# Mutating an antibody Fv against a cyanobacterial L,D-transpeptidase

Target, an L,D-transpeptidase from Cyanophyceae: MNSHKKKLNELYIKLNEKIHLVIKLSDRRVYLYQDDQLKTSYPIAIGREGWETPTGTHKVIQKIPNPSWENPFTEEIIPPGPENPLGERWIGFWTDGKNYIGFHGTPNAETVGQAISHGCVIMFDQDLQALFEKVRIGTIVVVEP

Starting Fv, with heavy (HC) and light (LC) chains each numbered sequentially: VH: EVQLVESGGGLVQPGGSLRLSCAASGFTSIMYGMHWVRQAPGKGLEWVASINTIMGGTSYADSVKGRFTISADTSKNTAYLQMNSLRAEDTAVYYCAREVAFALGYWGQGTLVTVSS VL: DIQMTQSPSSLSASVGDRVTITCRASQSILYALAWYQQKPGKAPKLLIYSASTLLSGVPSRFSGSRSGTDFTLTISSLQPEDFATYYCQQGYSLPFTFGQGTKVEIK

Predicted structure:
Amino acid sequence: MNSHKKKLNELYIKLNEKIHLVIKLSDRRVYLYQDDQLKTSYPIAIGREGWETPTGTHKVIQKIPNPSWENPFTEEIIPPGPENPLGERWIGFWTDGKNYIGFHGTPNAETVGQAISHGCVIMFDQDLQALFEKVRIGTIVVVEP
Amino acid sequence: EVQLVESGGGLVQPGGSLRLSCAASGFTSIMYGMHWVRQAPGKGLEWVASINTIMGGTSYADSVKGRFTISADTSKNTAYLQMNSLRAEDTAVYYCAREVAFALGYWGQGTLVTVSS
Amino acid sequence: DIQMTQSPSSLSASVGDRVTITCRASQSILYALAWYQQKPGKAPKLLIYSASTLLSGVPSRFSGSRSGTDFTLTISSLQPEDFATYYCQQGYSLPFTFGQGTKVEIK
Repeated sequence: MNSHKKKLNELYIKLNEKIHLVIKLSDRRVYLYQDDQLKTSYPIAIGREGWETPTGTHKVIQKIPNPSWENPFTEEIIPPGPENPLGERWIGFWTDGKNYIGFHGTPNAETVGQAISHGCVIMFDQDLQALFEKVRIGTIVVVEP
Repeated sequence: EVQLVESGGGLVQPGGSLRLSCAASGFTSIMYGMHWVRQAPGKGLEWVASINTIMGGTSYADSVKGRFTISADTSKNTAYLQMNSLRAEDTAVYYCAREVAFALGYWGQGTLVTVSS
Repeated sequence: DIQMTQSPSSLSASVGDRVTITCRASQSILYALAWYQQKPGKAPKLLIYSASTLLSGVPSRFSGSRSGTDFTLTISSLQPEDFATYYCQQGYSLPFTFGQGTKVEIK
């Protein structure tokens, strides 16, 4: 076994193991904690009335760079690109087995800060890219009112 | 191939009750909400109620709150509108509709409700 | 509640004319605006969603645009089958609200 590679892996795990996210719906922000200390936060859009983002404790279950999107009217698959409403990254943290809720970006920056989604958490693409680099499968995501 | 079919409309006296049904077929996803929209004779469109068929949340127009109840039976792919304490101003064609992308993408044919002495 | 002010209430036009219908929201609704066509005795039919996205199967003579809280439906060359009443609808928040409608009559 290469001892340099093992040491690099241990440093990587150490840097990432203590990250958790708190979404405060009333703040319309996501807070990133490392070692239980707040490190940064980002503005978000949330689910609107009747489509509230599910509260409780969840885990990151999906990380997808450059996601495709299925158009709900035409069922056409839209590839990654400027016409894709999901933006450049997807971080999923909730499912009922058929439907998924997660963080995604947006081509329409004015959406951020609004209660306008069907439950997903919408971020500026730049902020989401930064978040994507910091989380991993299993990262705790807490959703609070 | 996507169809919504309303039923249960009719003539009813003020203070009476009716239950409308909206049978859905041909949908591949039920993630989006179901809505009831009404149109009084010669008038425009008025949103009445919605249900999120995934999360179960409901919402009502102020004009019907407390009198109408929206529900769904996902095993039958059917939404319902229980209308109680009906008034003359509730007279309308009632449409069910399925929301997609902040719009009402699919509509039924409508069912007429007439509230009259 | 968000009010949608639609104008004109009616218009008459000839086949081939360019027709414009406007809708103004009482507050920001972002891009969450839809346009519907309704023919007598029929349910409304969605034409445009997200302010400017044409539903598949809708003729390309229909288009939608947005400037702030002002929204426009344009029919570039009116056809006889376009005789109908048109409604805008905001989908930004519940209750969903509709404009009062515009009746388009073909001369």

All structures and binding effects here are computed, not measured.

## Mutant 1

HC Tyr32Phe with LC Tyr49Phe/Gly91Lys is expected to be a much weaker binder than the starting design. No reliable pose emerges. Originally, LC Tyr49 lies against target Phe73, the LC Gly91 backbone hydrogen-bonds to target Arg48, and HC Tyr32 has no stable contact. A bulky, positive lysine beside that arginine is my main suspect, though the mutations cannot be separated.

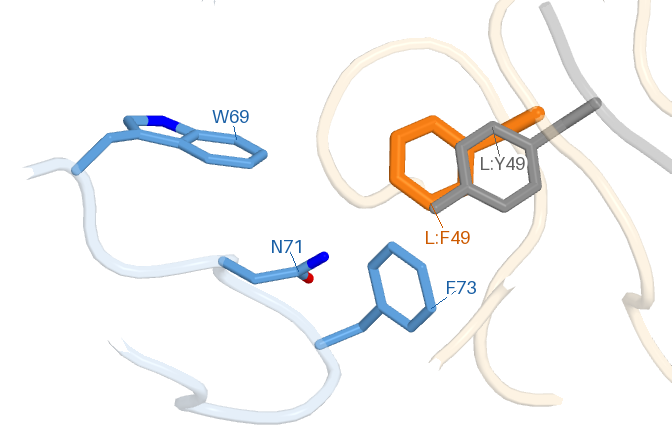
LC Tyr49Phe near target Trp69, Asn71 and Phe73, with the old side chain gray, the new one orange and target residues blue. Only one of the repeated predictions is pictured each time, with dashes for its possible hydrogen bonds; the text counts only contacts that most of the models share.

## Mutant 2

Combining HC Met31Leu and LC Tyr92Asn also gives a far weaker predicted binder. HC Met31 had rested on target Asn99, while LC Tyr92 hydrogen-bonded to target Gln114 and covered Ile116. Asparagine offers little to an isoleucine, and branched leucine adapts less readily than methionine, but the mutant's placement is too uncertain to test either idea.

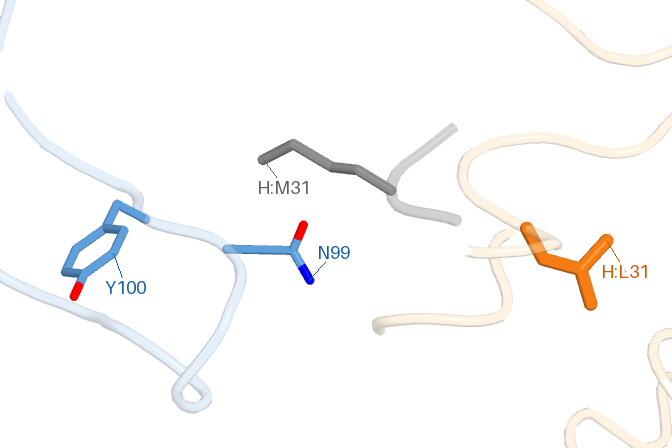
HC Met31Leu, overlaid on the earlier pose, near target Asn99 and Tyr100.

## Mutant 3

With HC Phe102Thr and LC Phe96Tyr, expected binding again falls far below the start. In CDR-H3, Phe102 spans target Ile116 and His118; in CDR-L3, Phe96 sits against target Arg48. The mutant has no dependable pose, but threonine probably cannot fill the space of the lost ring. The starting design stays.

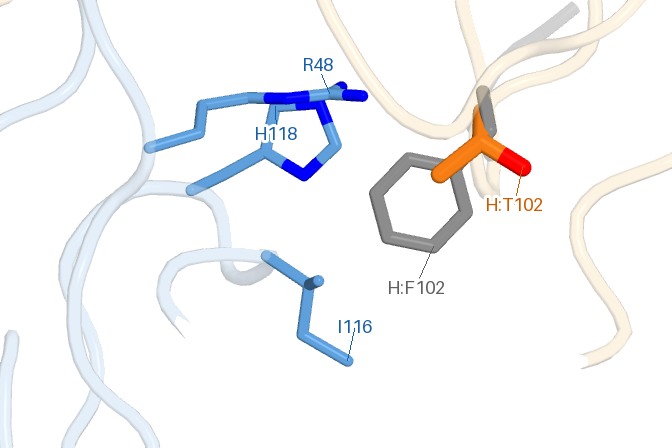
HC Phe102Thr with target Arg48, Ile116 and His118.

## Mutant 4

HC Met55Phe/Gly57Lys, both in CDR-H2, is expected to be a stronger binder. Phe55 keeps methionine's contacts with target Pro54 and Trp94 and adds Trp51 and Ile101, a hydrophobic patch well suited to a ring. Lys57 settles against target Gly50, which the glycine only grazed. Elsewhere, HC Tyr32 meets target Trp51 and HC Met31 leaves Asn99. Both mutations carry forward in the best design so far.

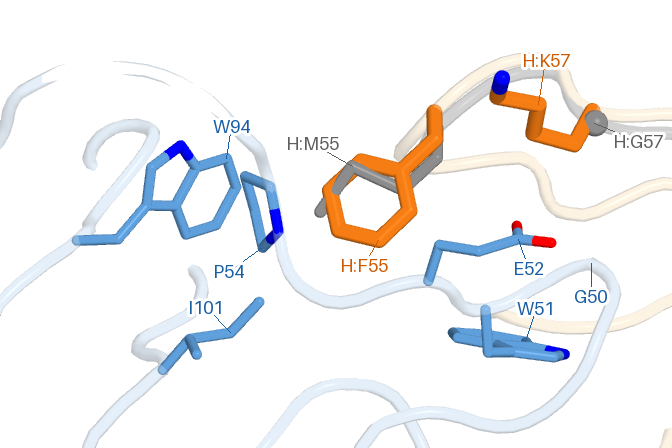
HC Met55Phe/Gly57Lys with target Gly50, Trp51, Glu52, Pro54, Trp94 and Ile101.

## Mutant 5

Adding HC Asn52Thr and LC Tyr92Phe leaves predicted binding about level with mutant 4. Threonine preserves asparagine's hydrogen bond to the target Gly50 backbone and its contact with Trp51. LC Phe92 gives up the bond to target Gln114 but still covers Ile116, suggesting that the ring matters more than the hydroxyl. Neither mutation is kept.

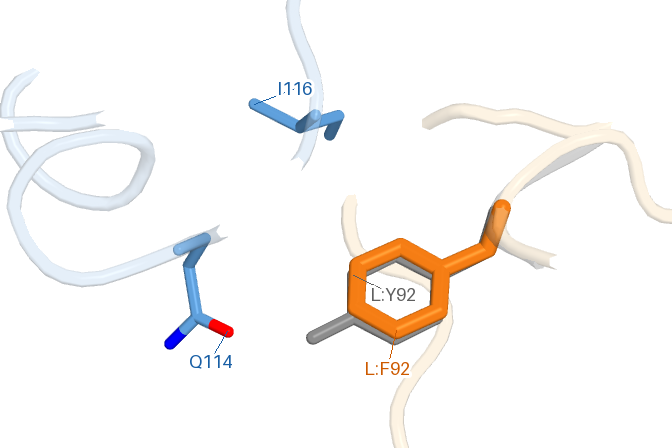
LC Tyr92Phe beside target Gln114 and Ile116.

## Mutant 6

LC Leu30Thr/Tyr92Pro should be a weaker binder than mutant 4. Leu30, in CDR-L1, reached target Glu110, Gln114 and Ile116, whereas the shorter threonine reaches only Glu110. Pro92 still touches Ile116 but cannot hydrogen-bond to Gln114. Since mutant 5 tolerated losing that bond, thinner coverage of this patch is the likelier cause.

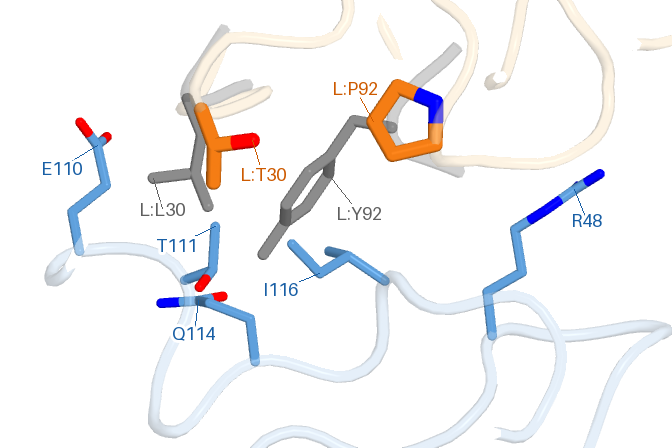
LC Leu30Thr/Tyr92Pro with target Arg48, Glu110, Thr111, Gln114 and Ile116.

## Mutant 7

HC Ala101Leu/Phe102Trp with LC Leu94Ile is predicted to bind more strongly than mutant 4. HC Ala101 only brushed target His118 in that design; leucine nestles against Trp69, Pro72 and Phe73. HC Trp102 retains the contacts with target Ile116 and His118 and, having an indole NH, adds a hydrogen bond to the Ile116 backbone. LC residue 94 hardly engages target Glu49 either way, so the gain probably comes from CDR-H3. All these mutations join the best design so far.

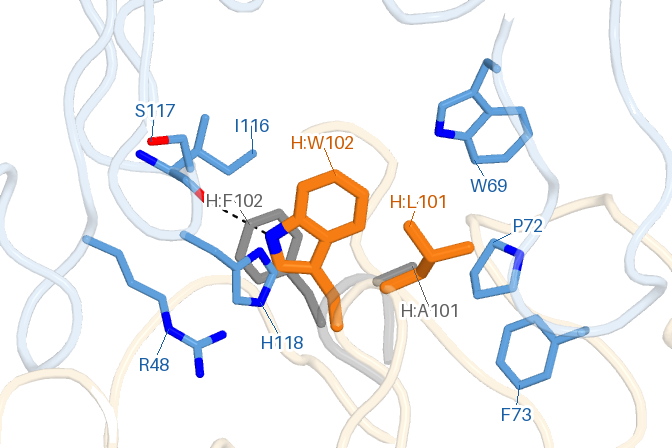
HC Ala101Leu/Phe102Trp with target Arg48, Trp69, Pro72, Phe73, Ile116, Ser117 and His118.

## Mutant 8

HC Ile54Val plus LC Ala32Leu yields an expected stronger binder than mutant 7. HC Val54 keeps target Trp94 and Asn99 but lets go of Trp51. LC Leu32 reaches target Ile116, where alanine had no lasting contact. Meanwhile, HC Trp102 and LC Leu30 stop packing against Ile116, and the bond from LC Gly91 to target Arg48 disappears. Leucine may simply fit Ile116 better, although the contacts alone do not settle it. This becomes the best design so far.

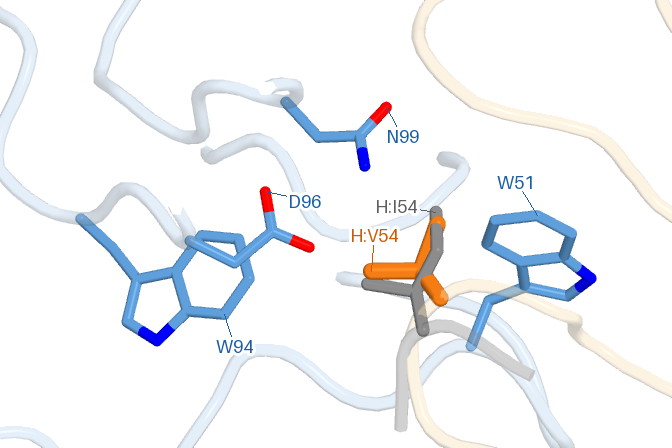
HC Ile54Val with target Trp51, Trp94, Asp96 and Asn99.

## Mutant 9

The prediction for HC Asn52Phe/Trp102Tyr is a much weaker binder than mutant 8. Phe52 still meets target Trp51 but cannot hydrogen-bond to the Gly50 backbone, and nearby HC Lys57 loses a salt bridge it has in mutant 8 with target Glu52. Tyr102 keeps both the Ile116 backbone bond and the His118 contact. Despite some new contacts elsewhere, I suspect the ring at 52 disrupts a close polar fit.

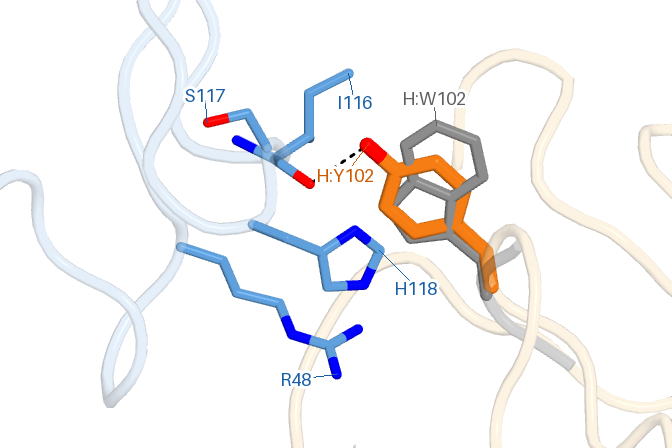
HC Trp102Tyr with target Arg48, Ile116, Ser117 and His118.

## Mutant 10

HC Trp102Tyr, now paired with LC Tyr49Trp, is expected to be a weaker binder than mutant 8. Tyr102 again holds tryptophan's contacts and adds packing against target Ile116. At LC framework position 49, either ring lies against target Phe73. The contacts do not explain the decline, but its smaller size supports the suspicion about Asn52Phe in mutant 9.

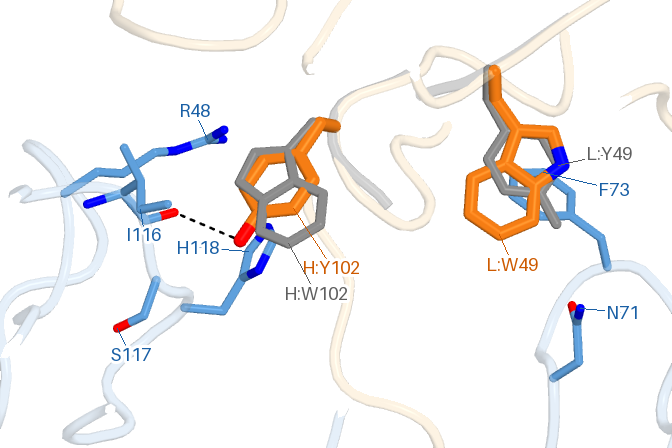
HC Trp102Tyr and LC Tyr49Trp with target Arg48, Asn71, Phe73, Ile116, Ser117 and His118.

## Mutant 11

LC Tyr31Phe/Leu55Ala/Phe96Tyr comes out as a weaker predicted binder than mutant 8. Phe31 keeps target Asn108 and Thr111 and adds Glu110, while Tyr96 gains a hydrogen bond to target Arg48, as do the LC Gly91 and Tyr92 backbones. However, Ala55 no longer reaches target Phe73, and HC Leu101 loses it too. Uncovering that ring plausibly costs more than the new polar bonds return.

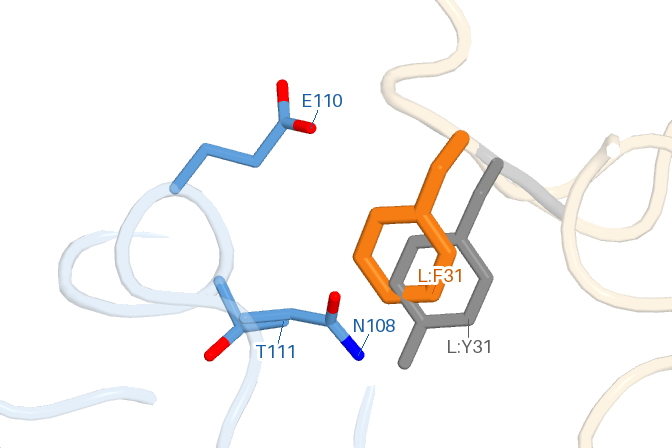
LC Tyr31Phe with target Asn108, Glu110 and Thr111.

## Mutant 12

For HC Val54Trp with LC Leu32Met, we expect weaker binding than for mutant 8. HC Trp54 adds target Trp51 and Ile101 to valine's contacts and hydrogen-bonds to Asp96, but its neighbor Phe55 loses Ile101. LC Met32 meets target Ile116 as leucine did. The indole may crowd a patch already filled, or flexible methionine may fit less well.

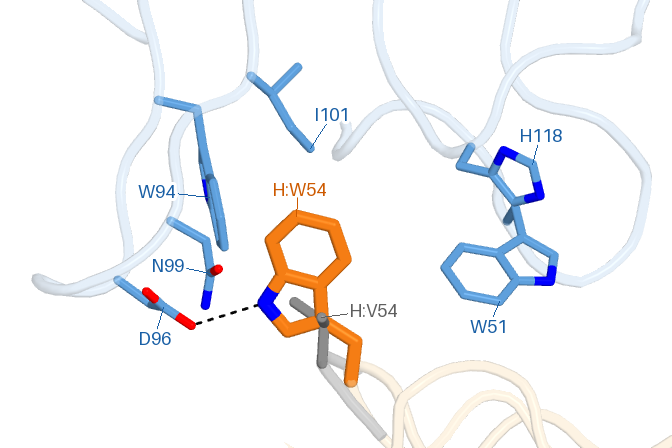
HC Val54Trp with target Trp51, Trp94, Asp96, Asn99, Ile101 and His118.

## Mutant 13

HC Ile30Thr/Tyr32Ser makes essentially no difference to predicted binding. Both CDR-H1 positions are peripheral: Ile30 skims target Asn99, threonine makes no stable contact, and residue 32 just grazes target Trp51 as tyrosine or serine. HC Thr28 picks up a hydrogen bond to target Glu75 without net benefit. Mutant 8 remains the best design so far.

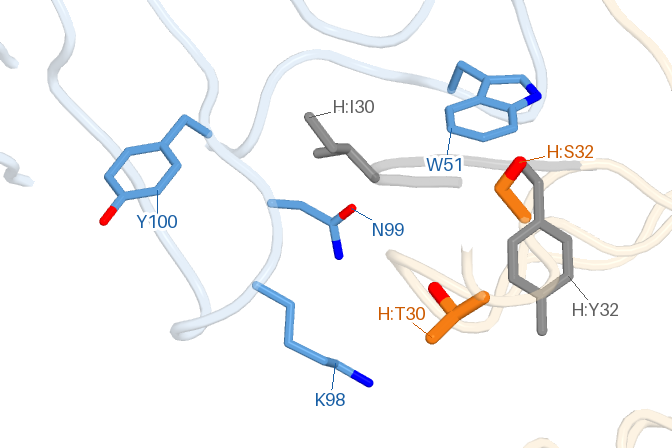
HC Ile30Thr/Tyr32Ser with target Trp51, Lys98, Asn99 and Tyr100.

## Mutant 14

HC Ile30Leu/Tyr32Leu with LC Leu30Asp is expected to be a far weaker binder than mutant 8. The HC changes look mild, with Leu30 reaching target Lys98 and Leu32 staying marginal to Trp51. LC Leu30 had covered target Glu110, Thr111 and Gln114. Aspartate hydrogen-bonds to Asn108 and Thr111 but puts a negative charge beside Glu110, and LC Tyr31 loses Thr111. Repulsion and lost nonpolar coverage probably dominate.

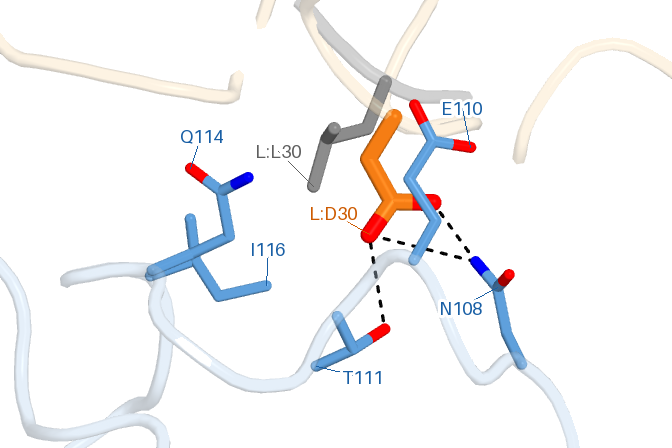
LC Leu30Asp with target Asn108, Glu110, Thr111, Gln114 and Ile116.

## Mutant 15

HC Tyr32Phe and LC Tyr92His together are expected to bind about as well as mutant 8. HC residue 32 remains at the fringe of target Trp51. LC His92 loses target Gln114 but stays against Ile116, which LC Leu30 now touches again. As in mutant 5, another aromatic ring seems sufficient. Neither mutation is kept.

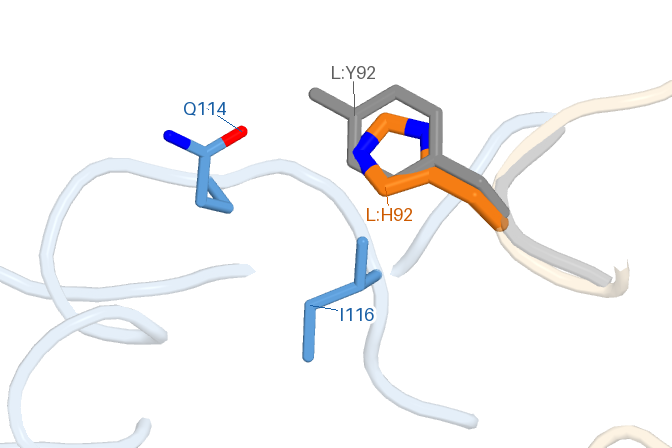
LC Tyr92His beside target Gln114 and Ile116.

## The final design

Mutant 8 is the best overall, carrying HC Ile54Val/Met55Phe/Gly57Lys/Ala101Leu/Phe102Trp and LC Ala32Leu/Leu94Ile. It is expected to be a much stronger binder than the start, and its interface is modelled with confidence.

Final sequence: VH: EVQLVESGGGLVQPGGSLRLSCAASGFTSIMYGMHWVRQAPGKGLEWVASINTVFGKTSYADSVKGRFTISADTSKNTAYLQMNSLRAEDTAVYYCAREVLWALGYWGQGTLVTVSS VL: DIQMTQSPSSLSASVGDRVTITCRASQSILYLLAWYQQKPGKAPKLLIYSASTLLSGVPSRFSGSRSGTDFTLTISSLQPEDFATYYCQQGYSIPFTFGQGTKVEIK

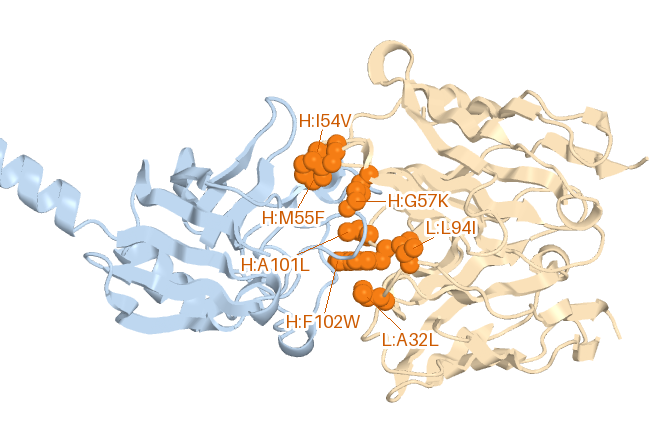
The whole final complex, with the target pale blue, the binder pale orange and side chains that differ from the start as orange spheres.

## What this target wants

The predictions favor well-fitted hydrophobic coverage, though no mutation was tested alone. Target Phe73 is best kept enclosed by HC Val100 and Leu101 and LC Leu46, Tyr49 and Leu55. The patch around target Trp94 suits phenylalanine at HC 55 beside a modest aliphatic residue at 54. Target Ile116 and His118 favor a large aromatic at HC 102, preferably tryptophan, with leucine at LC 32 and an aromatic ring at LC 92.

Polar anchors complete the modelled interface. HC 52 favors a small hydrogen-bonding side chain for the target Gly50 backbone. Salt bridges join HC Lys57 to target Glu52, HC Glu99 to target Arg48, and LC Arg66 to target Glu110, although the Glu99 and Arg66 positions were never varied. HC 30 and 32 appear permissive.

The predictions argue against an acid at LC 30 near target Glu110 and, more tentatively, lysine at LC 91 near target Arg48. They also disfavor large rings at HC 52 or 54 and small residues at HC 102, LC 30 or LC 55. Extra hydrogen bonds did not rescue mutants that gave up hydrophobic fit.